# Substitutions in a minibinder against an EthD family reductase

The binder covers a surface where helices meet a β-sheet on an EthD family reductase from unclassified Cyanobacteriota. This surface combines hydrophobic side chains with several lysines. All structures and binding outcomes here are computed, not measured.

Target sequence: MTVSFFAIYKVPADKAVFDAHYFGTHRQLAQAIPGLLDYRINRVVASQMGESDLHMIVELVFESHSALKAAMASPQAKVAAQDVLKFGGEVVRFYVTEPASGPVI

Starting binder, 92 residues: DDDDLDDIWIELIRYQVELIVAALRSLGYDEEAEEFEAILRGDYASLSEFATRLSPPLERAAASEAVAAKARRLGVHKEFVSHLRALFRMLS

Folding the sequences together gives this model.
Amino acid sequence: MTVSFFAIYKVPADKAVFDAHYFGTHRQLAQAIPGLLDYRINRVVASQMGESDLHMIVELVFESHSALKAAMASPQAKVAAQDVLKFGGEVVRFYVTEPASGPVI
Amino acid sequence: DDDDLDDIWIELIRYQVELIVAALRSLGYDEEAEEFEAILRGDYASLSEFATRLSPPLERAAASEAVAAKARRLGVHKEFVSHLRALFRMLS
């Protein structure tokens, strides 16, 4: 069962500066993280109630909790994590998720 | 799985604390920085244990407006400290 590490970004002070760094530098750092099965970058383009408080929703997919733990301990993950804090630290939240199968009764 | 989640969060917190150390060093607070560095060198069985060791120096750092402002400019999110405080209160 796969595990996802999410980085969810609120709207930053300057979207253009954020995007320039994200796509010019950060993406390459995140792609280097070992054990990464998939890397999904989703720009928030609409929200039901007007302007979204979120700018970007990013998902890094790993084989298991153990694979994510090993990845997080890697020098590549350290570099990526500290880079994201430099440009996105005021707006980022991190989550770990598992696939949901619905109610278990 | 629970141990793996704790280790994942511990590593993320370590990376943020390194930025607090950088802020302290840039302001000349070397003794305070060394205190955090000693905590970073430690091994921890749980997120709770790690948070407990961090709480006293983190509260002191958060009480300094200059340190807090500098850490924020280096990327330590302002909610990071509040989140750890809430976790510490839940565990105490």

Binder helix 1 lies across the target's helical residues from H65 to L85 and its strand residues F5 and F94 to V96. Binder helix 5 reaches target G89 and E90. Each design modifies the running best, initially the starting binder, and is compared with it.

## 1. D4Q

Binder D4, in helix 1, packs against target H65 and K69 and forms a salt bridge with K69. Predicted binding drops sharply, so D4 stays. The model cannot place the variant reliably, plausibly because neutral glutamine cannot balance the lysine's charge.

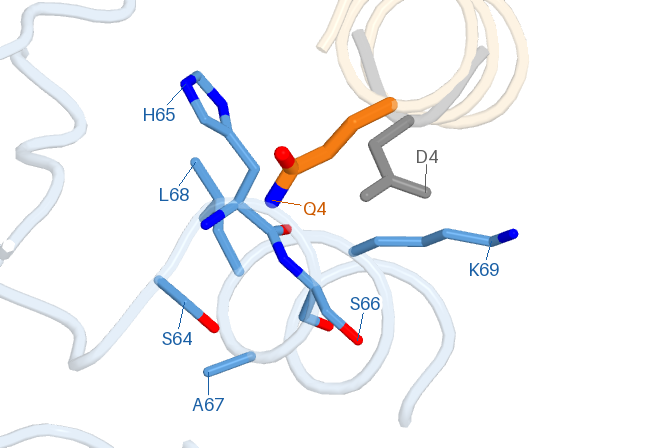
D4Q overlaid on the earlier pose near target H65 and K69, with the old side chain gray, the new one orange and target residues blue. Each close-up shows one of several predicted models, with close polar atoms joined by dashes; the discussion ignores those that don't recur across predictions.

## 2. I8F

Binder I8 rests against target L68, K69 and M72. With I8F in place, the modelled binder falls far short of the running best, and I8 stays. No dependable pose emerges, suggesting that the ring fits this site poorly.

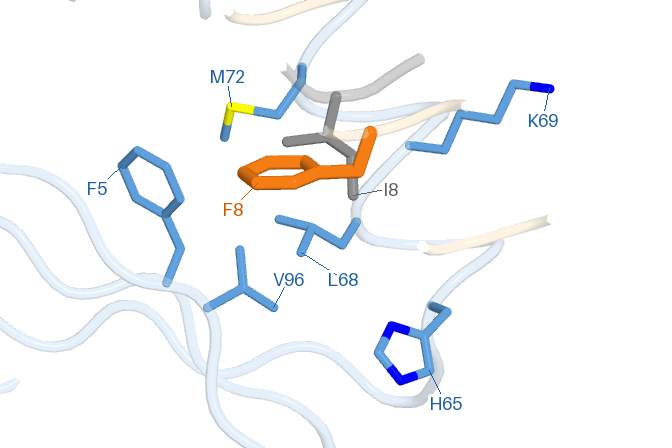
I8F beside target L68, K69 and M72.

## 3. E11T

Binder E11 lies against target M72. With E11T, the binder is expected to bind more tightly, and this becomes the running best. Threonine keeps the same contact, so the gain has no clear explanation; a small, uncharged neighbour may suit methionine better.

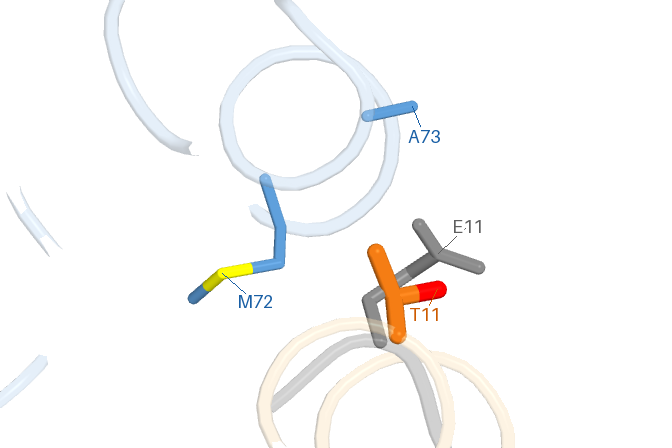
E11T beside target M72 and A73.

## 4. I8L

This substitution replaces binder I8, which meets target L68, K69 and M72, with its isomer. Predicted binding falls steeply, and I8 is retained. The pose is again uncertain. Since leucine and phenylalanine are both hydrophobic, isoleucine's β-branched shape probably matters.

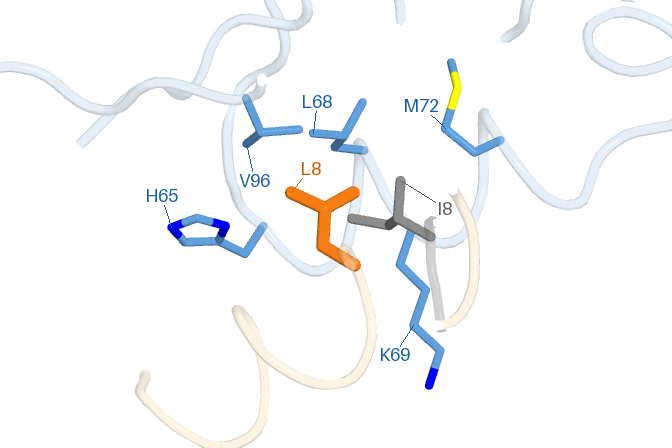
I8L near target L68, K69 and M72.

## 5. L12R

Binder L12 nestles among target M72, A81 and F94. With L12R in place, the binder appears far weaker than the running best in the model, so leucine remains. The variant has no reliable placement, likely because burying a charge in this nonpolar patch is costly.

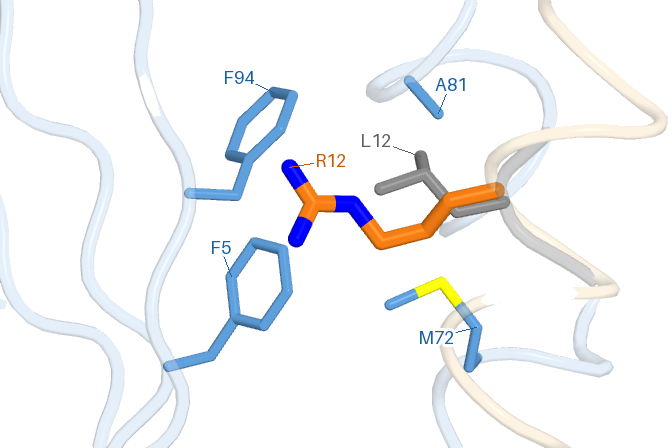
L12R overlaid on the earlier pose near target F5, M72, A81 and F94.

## 6. Y15P

Binder Y15 hydrogen-bonds to the target backbone at M72 and A73, packs against K78, and bonds through its own backbone to Q82. With Y15P, binding is expected to be much weaker, and tyrosine stays. Proline makes no lasting target contact, and binder E18 loses its salt bridge to target K78. Losing the ring and hydroxyl probably contributes, and proline may also distort helix 1.

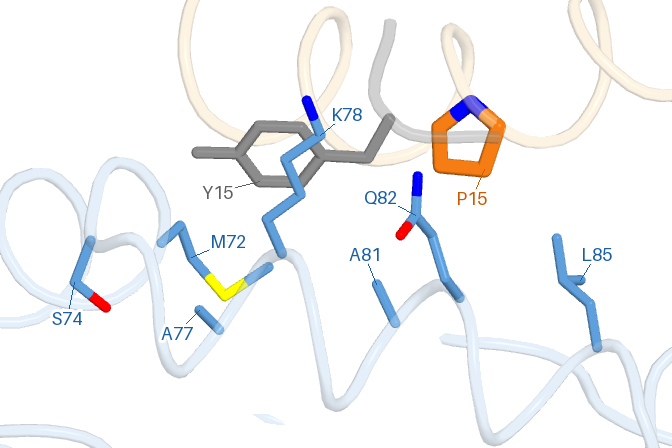
Y15P near target M72, K78 and Q82.

## 7. I39V

Binder I39, in helix 2, has no persistent contact with the target. Predicted binding rises sharply, making I39V part of the running best. Valine also stays off the interface, but binder L19 now meets target K86, and binder M90 meets target L85. The effect is presumably indirect, perhaps a shift in how the binder's helices pack.

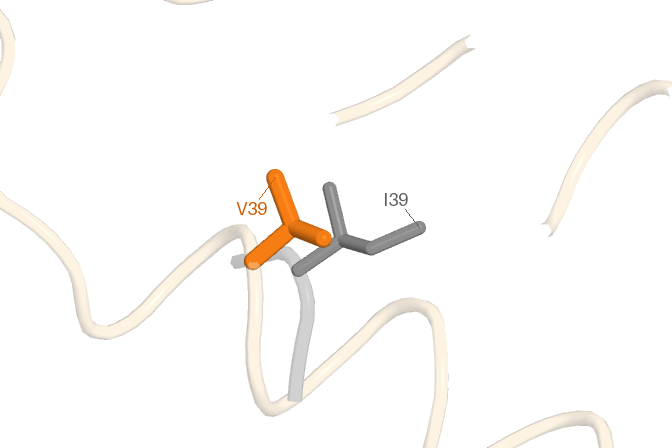
I39V, with no target residue close enough to be drawn.

## 8. D4W

Binder D4 contacts target H65 and pairs with K69. With D4W in place, the modelled binder underperforms the running best, and aspartate is kept. Tryptophan packs against target H65, L68 and V96 but gives up the salt bridge. The new packing may partly offset the lost charge, which would explain a milder penalty than glutamine's.

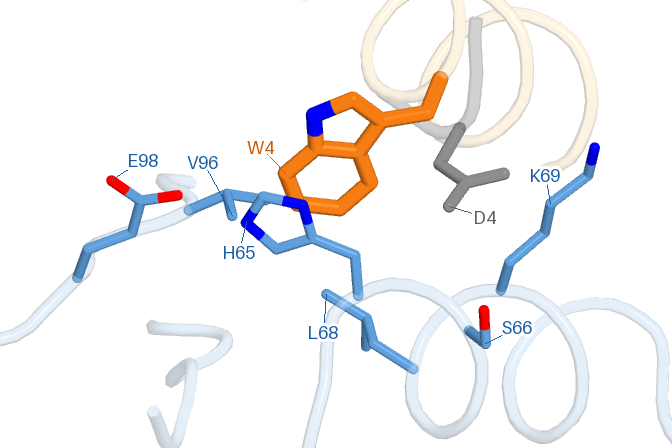
D4W among target H65, L68, K69 and V96.

## 9. Y15V+M90R

Binder Y15 bonds to target M72 and Q82 and lies along K78 and A81, while binder M90, in helix 5, touches target L85. With both substitutions, the binder is expected to bind far less tightly, and neither is kept. Valine contacts target A81, Q82 and L85 but loses tyrosine's hydrogen bonds. Arginine leaves L85 for the backbone of target V92. Either change could be responsible.

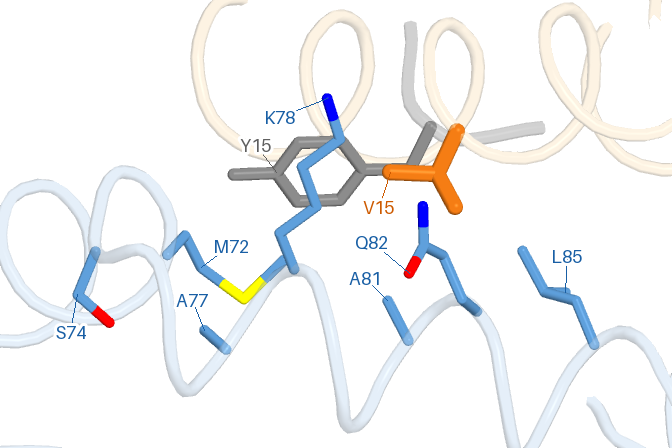
Y15V near target M72, A81, Q82 and L85.

## 10. E18D

Binder E18 forms a salt bridge with target K78 and a hydrogen bond with Q82. Predicted binding goes down, so glutamate remains. Aspartate preserves the salt bridge but loses the bond to Q82, probably because it is too short to serve both partners.

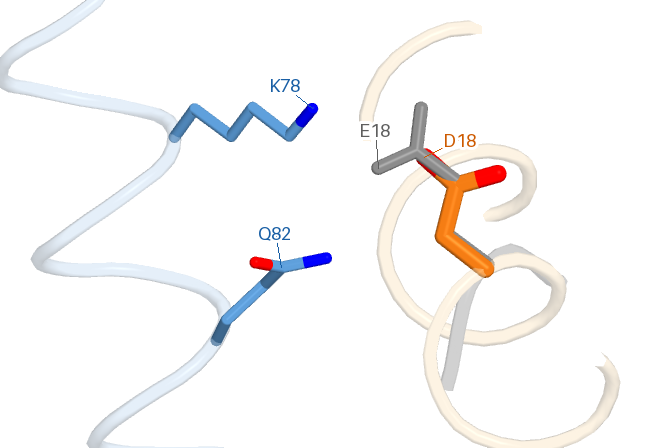
E18D beside target K78 and Q82.

## 11. M90I

Binder M90 packs against target L85. With M90I in place, the binder trails the running best by a wide predicted margin, and methionine stays. Isoleucine only grazes L85, and binder Y15 loses contact with target A81. Methionine's long, flexible, nonpolar chain seems suited to this gap.

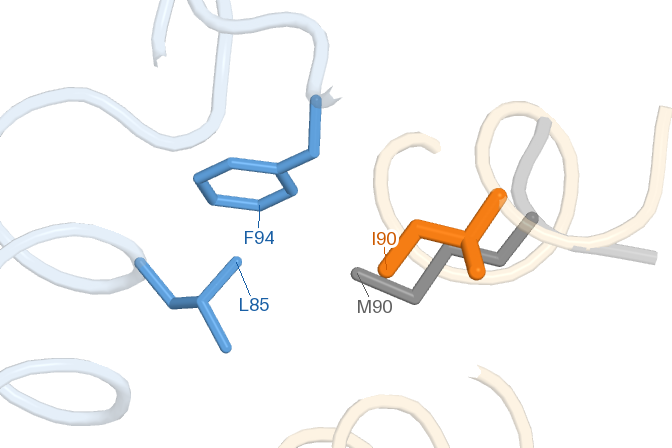
M90I near target L85 and F94.

## 12. L19Y

Binder L19 sits against target Q82, L85 and K86. With L19Y, much weaker binding is expected, and leucine is retained. Tyrosine touches the same residues, but binder Y15 loses its packing against target Q82 and binder E18 loses its hydrogen bond there. The larger ring may displace these neighbours.

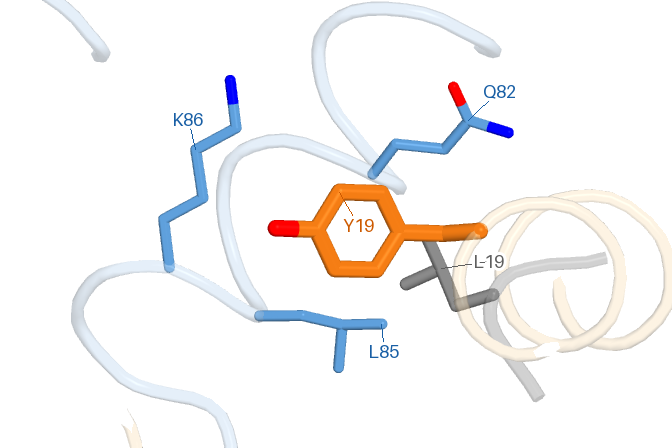
L19Y against target Q82, L85 and K86.

## 13. D1S+A86T

Binder D1, in the N-terminal loop, touches and hydrogen-bonds to target H65 but lies near the like-charged target E98. Binder A86, in helix 5, just brushes target G89. Predicted binding goes up, and both substitutions join the running best. Serine bonds to H65 through its backbone and removes the repulsion, while threonine bonds to the G89 backbone. Both could help, but their contributions cannot be separated.

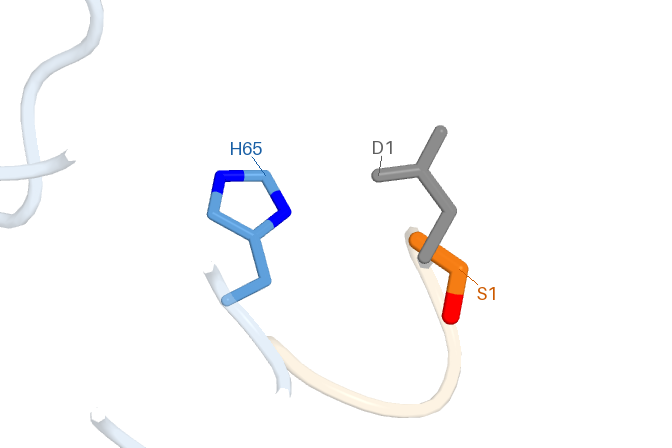
D1S beside target H65.

## 14. E18K+R89Y

Binder E18 engages target K78 and Q82. Binder R89 bonds to the target G89 backbone and packs against target R93 despite their shared charge. With both substitutions in place, the modelled binder underperforms the running best, and neither is adopted. Tyrosine contacts target E90, V91 and R93, while lysine puts a positive charge beside K78. That repulsion may outweigh any benefit from tyrosine, though neither substitution is tested alone.

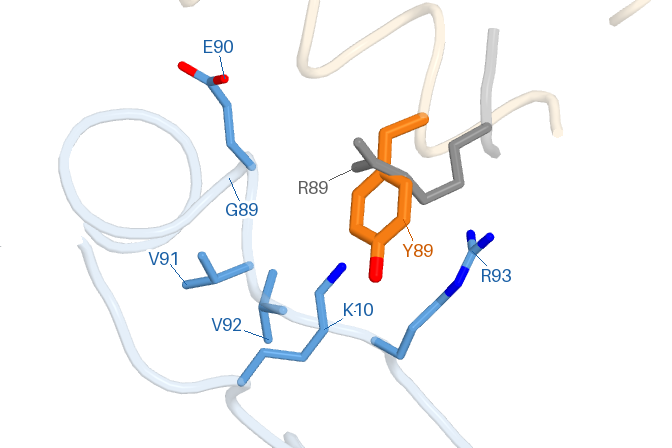
R89Y near target G89, E90, V91 and R93.

## 15. E18Q+L19F

Binder E18 pairs with target K78 and bonds to Q82, and binder L19 contacts target Q82, L85 and K86. With this pair, the binder is expected to bind much less tightly, so both are dropped. Glutamine offers K78 only a hydrogen bond, phenylalanine keeps leucine's partners, and binder Y15 no longer packs against Q82. Lost charge, added bulk or both could be the cause.

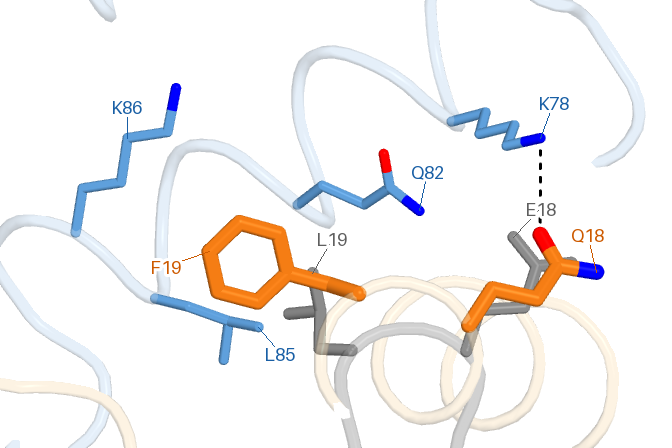
E18Q+L19F near target K78, Q82, L85 and K86.

## 16. L19F

Here only binder L19, adjoining target Q82, L85 and K86, changes. Predicted binding falls steeply, and leucine stays. Phenylalanine keeps these contacts but, like tyrosine, disrupts those of binder Y15 and E18 with Q82. L19F alone can therefore account for a large loss in design 15, and ring bulk is the likely problem.

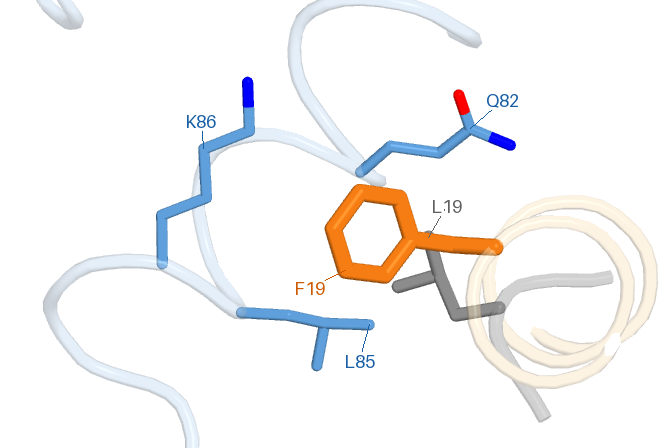
L19F against target Q82, L85 and K86.

## 17. R85F

Binder R85, in helix 5, makes marginal contact with target E90. With R85F in place, the binder appears far weaker than the running best in the model, and arginine remains. Phenylalanine finds no stable partner, and binder Y15 loses target A81. These changes hardly explain so large an effect, though longer-range attraction to E90 may matter.

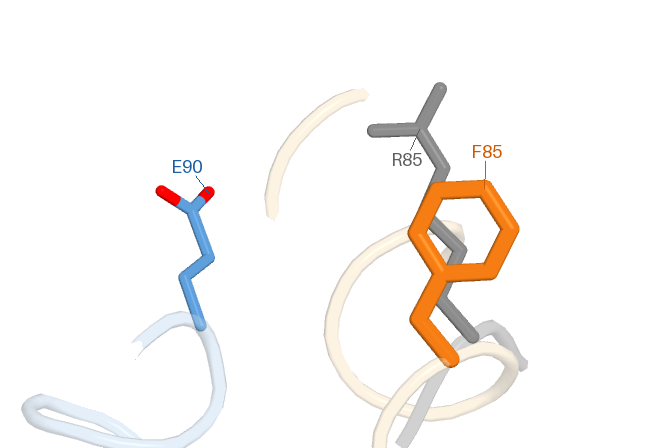
R85F near target E90.

## 18. E18R

Binder E18 links target K78 and Q82. With E18R, the binder is expected to bind far less tightly, and glutamate is kept. Arginine bonds to the target M72 backbone but loses both original interactions and brings like charge close to K78, probably repelling it.

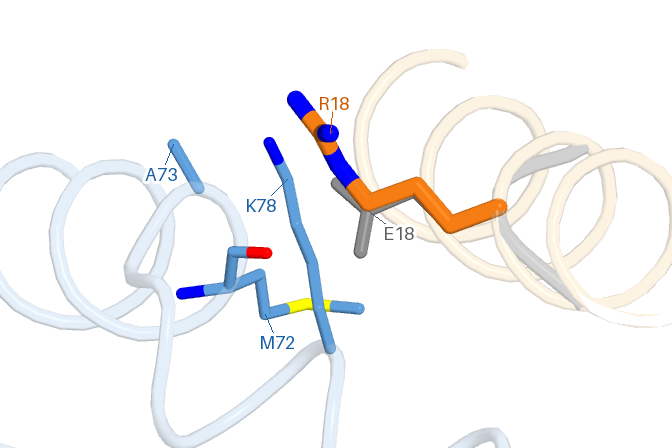
E18R near target M72, A73 and K78, with the old binder overlaid on the new pose.

## The final design

The best design overall is design 13, carrying D1S+E11T+I39V+A86T. It is predicted to bind far better than the starting binder, with a confidently modelled interface.

Final sequence: SDDDLDDIWITLIRYQVELIVAALRSLGYDEEAEEFEAVLRGDYASLSEFATRLSPPLERAAASEAVAAKARRLGVHKEFVSHLRTLFRMLS

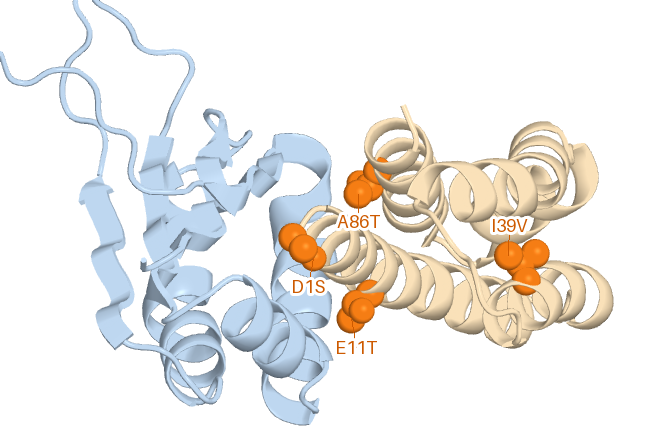
The final complex, with the target pale blue, the binder pale orange and side chains that differ from the start as orange spheres.

## What the target wants

The predictions favor a closely fitted helix 1. Binder I8 and L12 supply aliphatic shapes for target L68 and F94, Y15 combines packing with hydrogen bonds to target M72 and Q82, and L19 covers target L85. Binder L5, W9 and D7 also contribute contacts but are untested. Acidic side chains at binder positions 4 and 18 complement target K69 and K78, with glutamate's reach preferred at 18.

Around this core, the predictions favor threonine at binder position 11, serine at 1 together with threonine at 86, arginine at 85, methionine at 90 and, away from the interface, valine at 39. They disfavor aromatic rings at 8, 19 and 85, positive charge at 12 and 18, proline at 15, and even the conservative swaps I8L, E18D and M90I.